# A two-helix minibinder against a Tsi6 domain

The binder covered a mostly helical surface on a Tsi6 domain-containing protein from Polyangiaceae. Leucines, a valine, a histidine and tyrosines lay there among charged side chains, with the target's N-terminal loop at one end. Every structure and binding effect described here was predicted by computer rather than measured.

Target sequence: MARPLIASREEFFRMLAETSAELDDLVKREPTHPCWRGIQEQLRAMTFWSAQGDPTPEQQGRINIGLIVVRELEPAETPELADLNSRLHLLNYAWRYWPPGK

Starting binder, 67 residues: SVTKEELEKLKRKMEGTHERLKREFEEAIEEAKDDEKERKRLKKAKKDVLKPMWKEWQADIKYLEAQ

Predicted complex (target, then binder):
């Protein structure tokens, strides 16, 4: 199991890339799922914005993945979903309280 | 608008999720029992993530209650 740790920008970028790839696959497999595309779009936005520098307060405020997950995807029905949900929560809060590890 | 029942269900989901994340950090800290630097890093990360996450969720509840 991946460690639930984002304490540096490097850890954030690694987890973001891995989780975004997982969401891309989920959208392909379940294109009509009510949550996956919205989450995918927010992960992609974070990827795009973070490639250009630190997020602005406006960009931080446009990410609400944590609320989507806790409202619609919790409690997790499988260990695999629980692990995904935990990574989504960690990414959401690292972004909203940027920078990680400060 | 959200009902009181929906709010209570959301509060329980938030509490359960917070406890799961706390347990995940505690498990990682235990797995690092022979690496004091990593334990300190994980303990700091646990506090730095969980505290603002909880505060944000409480603020969201208050916002929803006010609608």
């Amino acid at each position: 199991m991946a460690r639930p740790l984002i304490a540096s920008r490097e850890e954030f970028f690694r987890m973001l890339a891995e989780t975004s790839a997982e969401l891309d696959d989920l959208v392909k497999r379940e294109p009509t799922h009510p949550c996956w595309r919205g989450i995918q779009e927010q992960l992609r936005a974070m990827t795009f914005w973070s490639a250009q520098g630190d997020p602005t307060p406006e960009q931080q405020g446009r990410i609400n993945i944590g609320l989507i997950v806790v409202r619609e995807l919790e409690p997790a029905e499988t260990p695999e979903l629980a692990d995904l949900n935990s990574r989504l929560h960690l990414l959401n809060y690292a972004w909203r309280y940027w920078p990680p590890g400060k | 608008s959200v009902t009181k029942e929906e709010l209570e269900k959301l509060k329980r989901k938030m509490e359960g999720t917070h406890e799961r994340l706390k347990r995940e950090f505690e498990e990682a800290i235990e797995e690092a029992k022979d690496d004091e630097k990593e334990r300190k890093r994980l303990k700091k990360a646990k506090k730095d993530v969980l505290k603002p996450m909880w505060k944000e969720w409480q603020a969201d509840i208050k916002y929803l209650e006010a609608q």

Each variant was made from the best design so far, called the parent.

(1) T to S at position 17 came with P to L at position 52. The threonine had touched target E74 and H89, the proline target Y97. Compared with the parent, this binder showed a large loss of predicted affinity. S17 hydrogen-bonded to E74 and L52 still met Y97, but binder positions 17 and 21 both lost H89, which may explain the drop.

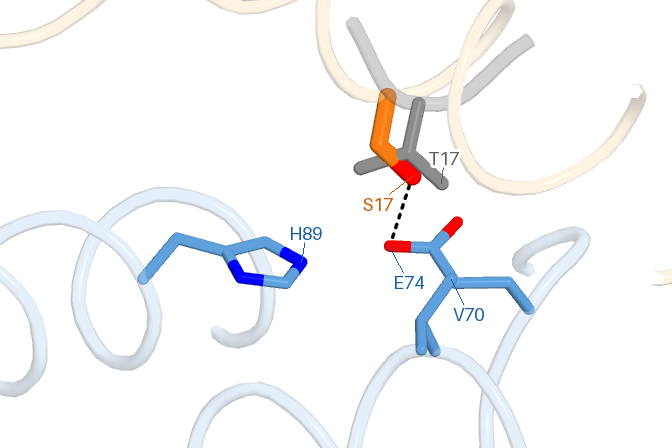
T to S at position 17, with the old side chain gray, the new one orange, and target V70, E74 and H89 blue. Throughout, dashed lines are the polar contacts of just the one model drawn; the discussion ignores those that don't recur across predictions.

(2) L to V at position 10 and L to D at position 21 replaced leucines resting on target V70 and R71, and S86 and H89, respectively. Modelled against the target, the variant lost much affinity. No reliable pose emerged; burying a charge at position 21 may have been costly.

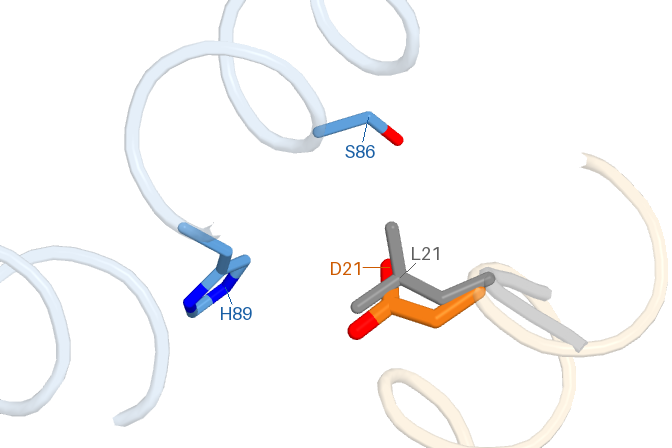
L to D at position 21, overlaid on the parent's pose beside target S86 and H89.

(3) L to I at position 10, beside target V70 and R71, accompanied M to L at position 53, beside target H89 and Y93. Together they severely impaired predicted binding. The binder's placement was uncertain, so contacts could not explain why such conservative changes hurt.

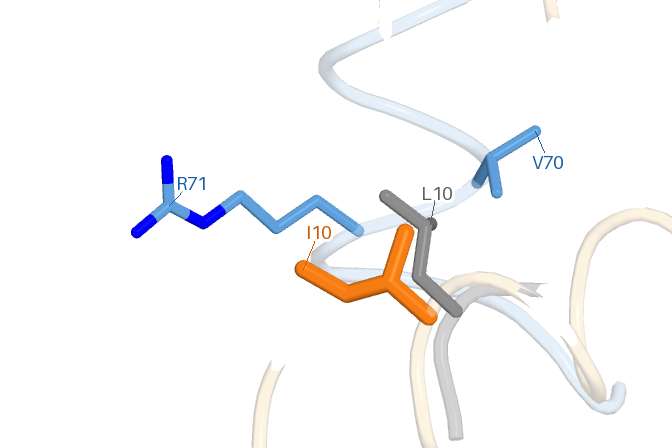
L to I at position 10, near target V70 and R71.

(4) E to R at position 56 and W to F at position 57 replaced two hydrogen-bond partners of target Y93. The glutamate had also paired with target R96, and the tryptophan had covered target V70 and H89. This binder was predicted to fall far short of the parent. Its pose was unresolved, though repulsion between the new arginine and R96 was a plausible cause.

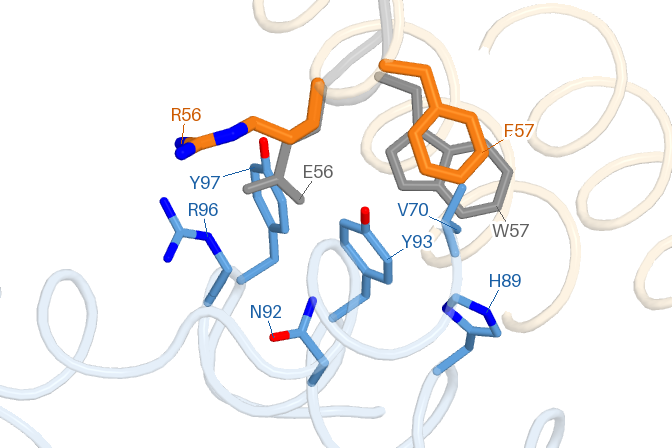
E to R at position 56 and W to F at position 57, near target V70, H89, Y93 and R96.

(5) L to V at position 21, against target S86 and H89, joined A to S at position 28, against target R3. Relative to the parent, computed affinity fell steeply. No dependable complex was found; valine may have been too short to fill the leucine's space.

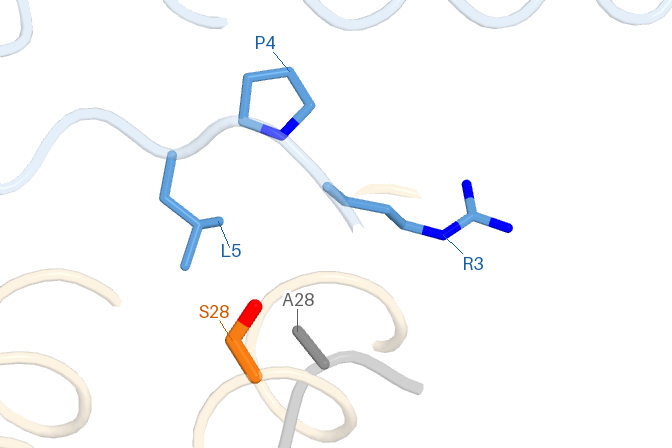
A to S at position 28, near target R3, P4 and L5.

(6) M to Q at position 14 and F to V at position 25 altered residues lying on target V70 and L90, respectively. The variant registered a large predicted loss. Its contacts were uncertain, but a more polar side chain and a smaller one probably offered less hydrophobic packing.

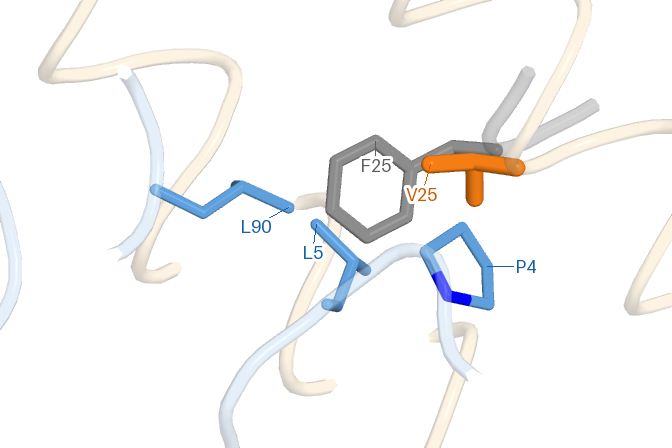
F to V at position 25, near target P4, L5 and L90.

(7) L to T at position 21, facing target S86 and H89, was paired with V to W at position 49, facing target L90. These changes greatly weakened modelled binding. With no clear pose, either a small polar threonine or a crowding tryptophan could have been responsible.

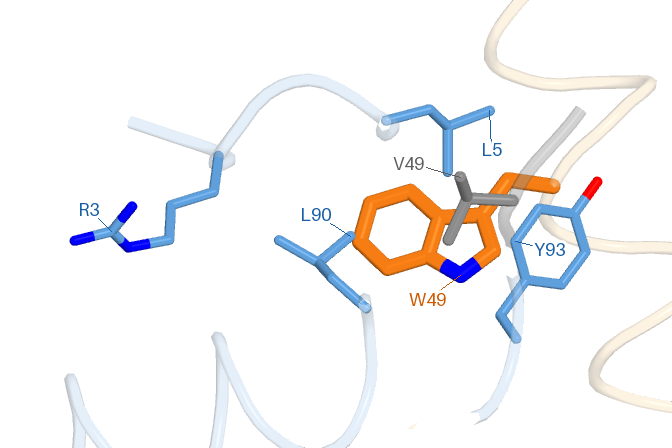
V to W at position 49, near target L5, L90 and Y93.

(8) R to H at position 20 came with L to W at position 21. The arginine had formed a salt bridge with target E74 and a hydrogen bond with S86; the leucine had touched target S86 and H89. In the prediction, this binder badly underperformed the parent. It could not be placed reliably, perhaps because histidine lacked the reach or tryptophan was too bulky.

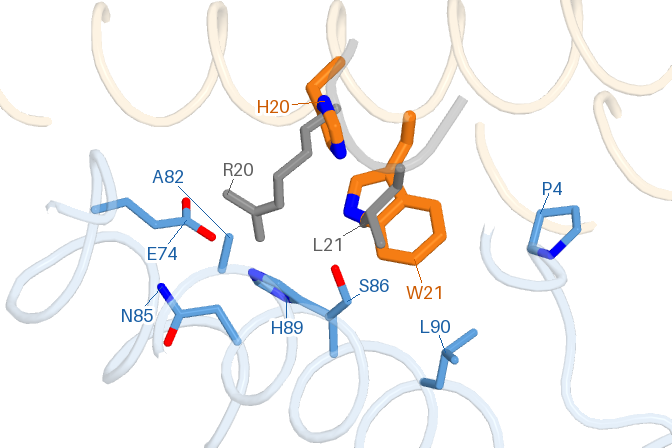
R to H at position 20 and L to W at position 21, near target E74, S86 and H89.

(9) L to N at position 21 and M to Y at position 53 changed two neighbours of target H89, which had also touched target S86 and Y93, respectively. Expected affinity was far below the parent's. The pose was unsettled; a polar amide and a rigid ring may have fitted poorly around H89.

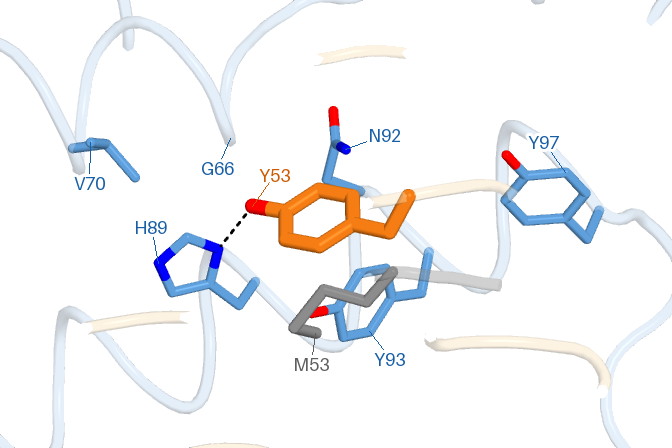
M to Y at position 53, near target V70, H89 and Y93.

(10) L to K at position 21, beside target S86 and H89, accompanied E to S at position 56, where glutamate had bonded to target Y93 and R96. Modelled against the target, the variant lost affinity. It adopted a different pose, with K21 forming a salt bridge to target E74 and S56 resting on Y93. Lysine's need for a charged partner may have encouraged the shift.

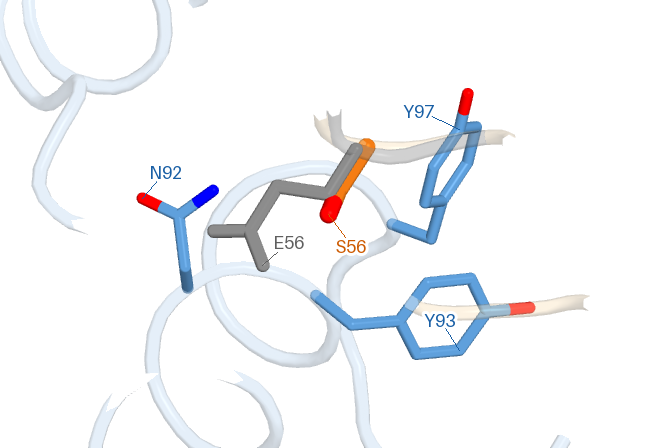
E to S at position 56, with the parent overlaid on the new pose near target N92, Y93 and Y97.

(11) F to K at position 25 replaced a ring on target L90, while A to M at position 45 enlarged a residue that had only grazed target L5. The pair sharply impaired predicted binding. No trustworthy pose resulted, possibly because lysine brought charge to a hydrophobic patch.

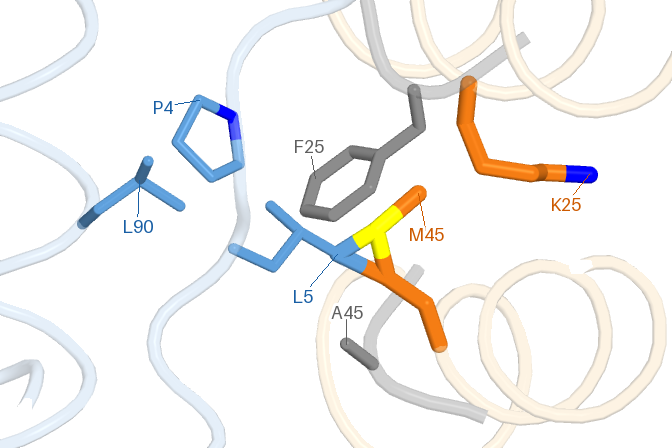
F to K at position 25 and A to M at position 45, near target P4, L5 and L90.

(12) D to E at position 34 and D to E at position 60 lengthened two acidic side chains. The first sat in the binder's loop without lasting target contact; the second, on helix 2, had just brushed target L67. This binder was predicted to outbind the parent by a wide margin, and both changes were carried forward. E60 lay against L67 and formed a salt bridge with target R71, while E34 still had no steady partner. Extra reach at position 60 was the likely explanation, although neither change was tested alone.

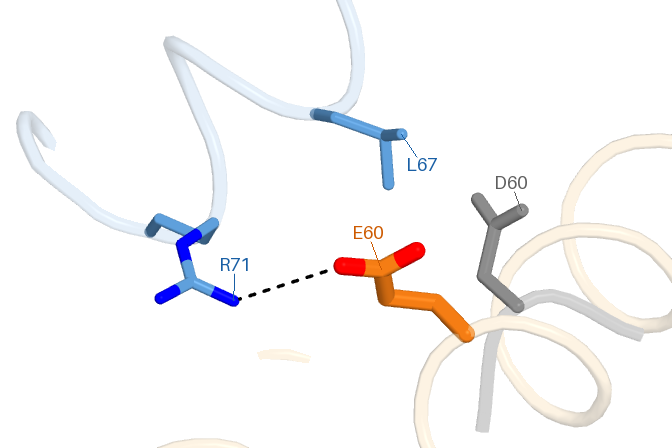
D to E at position 60, near target L67 and R71.

(13) R to N at position 20 was combined with F to Y at position 25. The arginine had engaged target E74, A82 and S86, and the phenylalanine target L90. Compared with the new parent, predicted affinity dropped heavily. The pose was uncertain, but short, neutral asparagine presumably could not replace the salt bridge to E74.

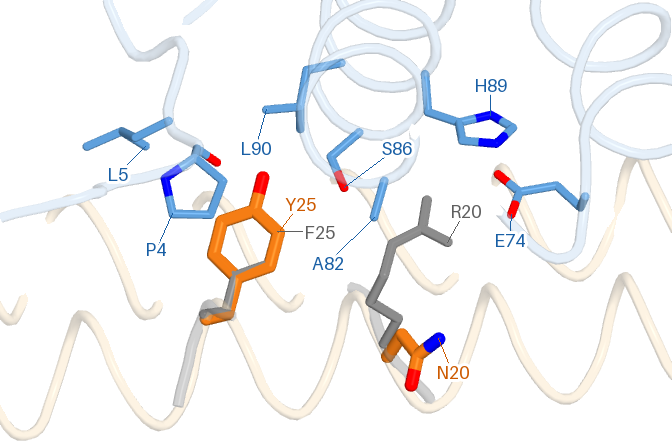
R to N at position 20 and F to Y at position 25, overlaid on the parent's pose near target E74, S86 and L90.

(14) R to Q at position 20 replaced the same partner of target E74, and A to G at position 28 removed a methyl group beside target R3. The variant showed a large loss in computed affinity. No convincing complex emerged. The missing charge may have mattered again, and glycine may have loosened the helix.

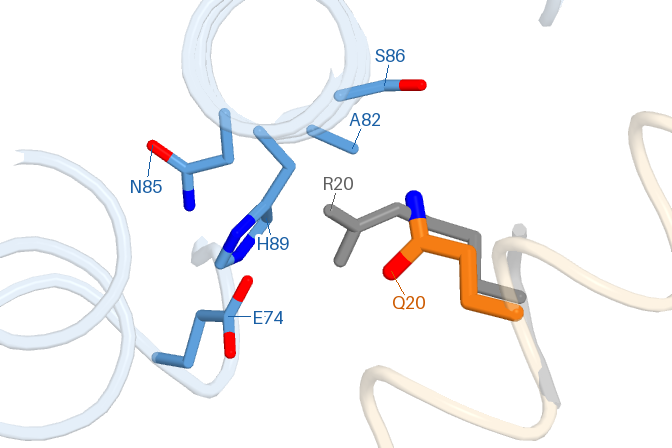
R to Q at position 20, near target E74, A82 and S86.

(15) L to M at position 21, against target S86 and H89, came with M to Q at position 53, against target Y93. The changes left predicted binding about the same and were not kept. M21 reached target H89 and L90, Q53 only skimmed H89, and binder F25 and A28 picked up target P4. Those gains may have offset weaker packing at position 53.

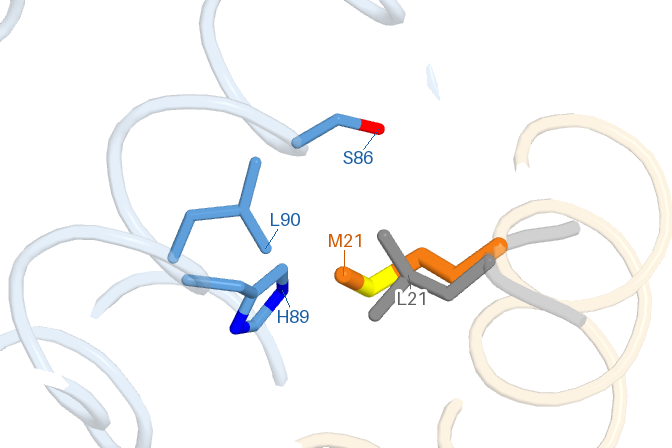
L to M at position 21, near target S86, H89 and L90.

(16) P to S at position 52, beside target Y97, accompanied W to Y at position 57, where tryptophan had covered target V70 and H89 and hydrogen-bonded to Y93. This binder roughly matched the parent in predicted affinity, so the parent stayed. S52 retained Y97, and Y57 rested on target L67 and V70. Elsewhere, new hydrogen bonds to the target backbone at A82 and K102 may have balanced packing lost by binder L10, L21 and F25.

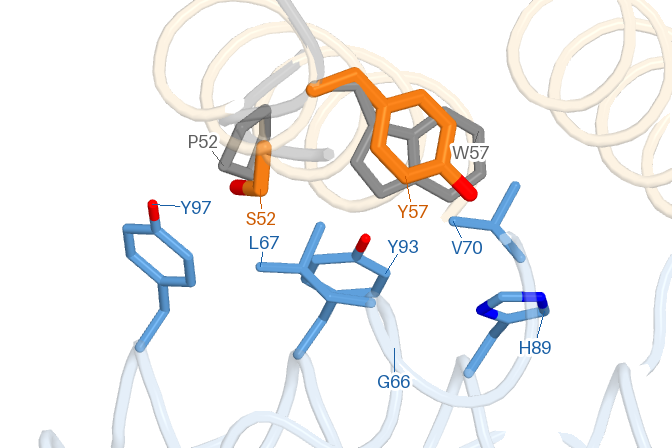
P to S at position 52 and W to Y at position 57, near target L67, V70, H89 and Y97.

(17) L to M at position 21, facing target S86 and H89, was joined by R to L at position 41, where arginine had touched target A7 and paired with target E11. Against the parent, this binder gained predicted affinity, and both changes were kept. M21 spanned target H89 and L90, while L41 scarcely met target L5. Binder F25 traded L90 for target P4, A28 also reached P4, and E24 met target M1. Flexible methionine may have fitted better, but its effect could not be separated from that of L41.

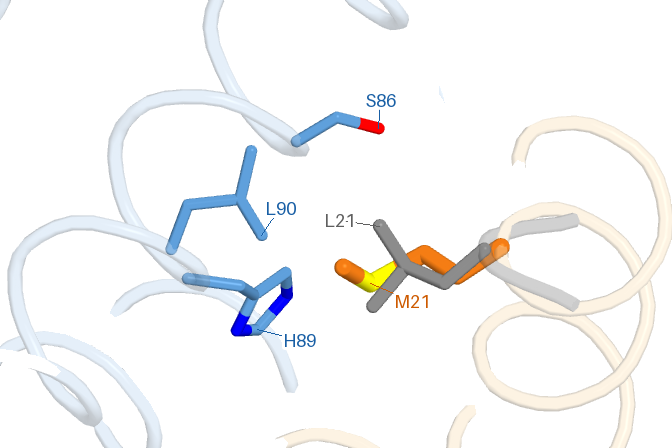
L to M at position 21, near target S86, H89 and L90.

(18) M to L at position 53 and W to F at position 57 altered two residues on target H89, the tryptophan also touching target V70. They had little effect on modelled binding and were not adopted. Both replacements preserved those contacts, though binder R20 lost target A82. Each had appeared in a much weaker predicted binder (variants 3 and 4), suggesting that the accompanying changes or the earlier parent mattered there.

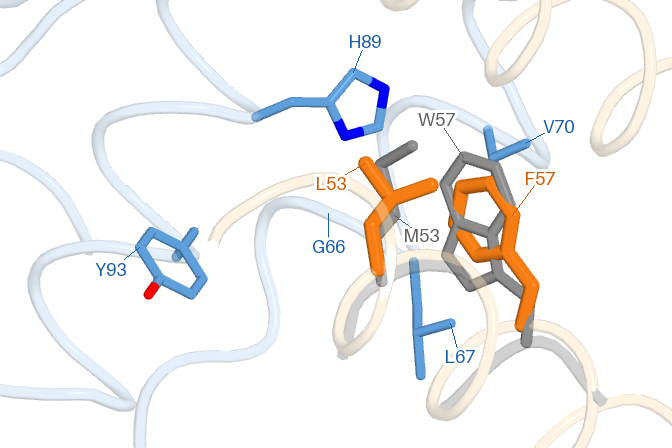
M to L at position 53 and W to F at position 57, near target V70, H89 and Y93.

(19) M to R at position 21 and M to K at position 53 replaced two methionines on target H89, the first also touching target L90. This binder was predicted to trail the parent by a long way. Its placement was unresolved; two positive charges were probably hard to bury there.

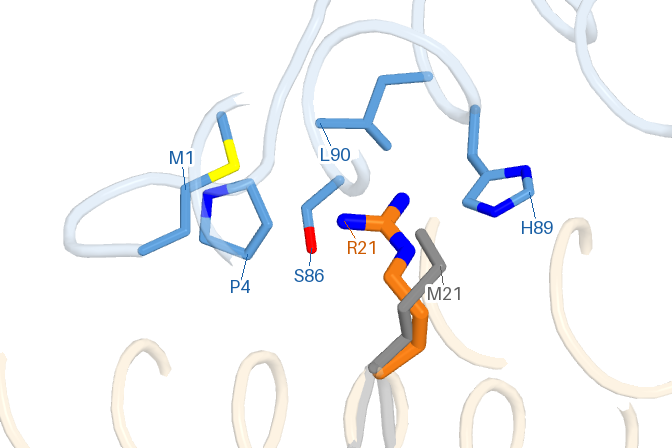
M to R at position 21, overlaid on the parent's pose near target S86, H89 and L90.

The best design was variant 17, carrying L to M at position 21, R to L at position 41, and D to E at positions 34 and 60. Its predicted binding was far better than the starting binder's, with a confidently modelled interface.

Final sequence: SVTKEELEKLKRKMEGTHERMKREFEEAIEEAKEDEKERKLLKKAKKDVLKPMWKEWQAEIKYLEAQ

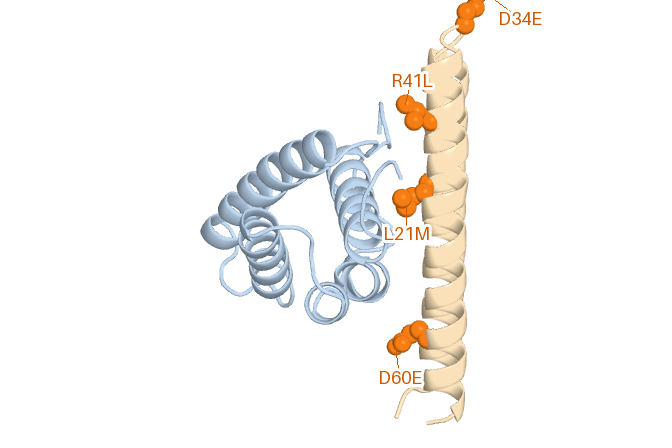
The final complex, with the target pale blue, the binder pale orange and the changed side chains as orange spheres.

On the binder's first helix, the predictions favored methionine or leucine at position 21 against target H89, arginine at 20 to pair with target E74, and phenylalanine at 25 near target P4. Binder L10, M14 and T17 completed the packing along target V70, R71 and H89. On the second helix, they favored glutamate at 56 and 60, opposite target R96 and R71, and an aromatic ring at 57 over target V70. Position 53 accepted methionine, leucine or glutamine in at least one setting.

They disfavored charged, polar, small or very bulky residues at binder position 21, losing the arginine at 20, tyrosine or lysine at 53, and reversing the charge at 56. Because changes always came in pairs, these preferences remain inferences. Overall, the predictions favored snug hydrophobic packing around target V70, H89 and L90, bordered by charged side chains long enough to reach their partners.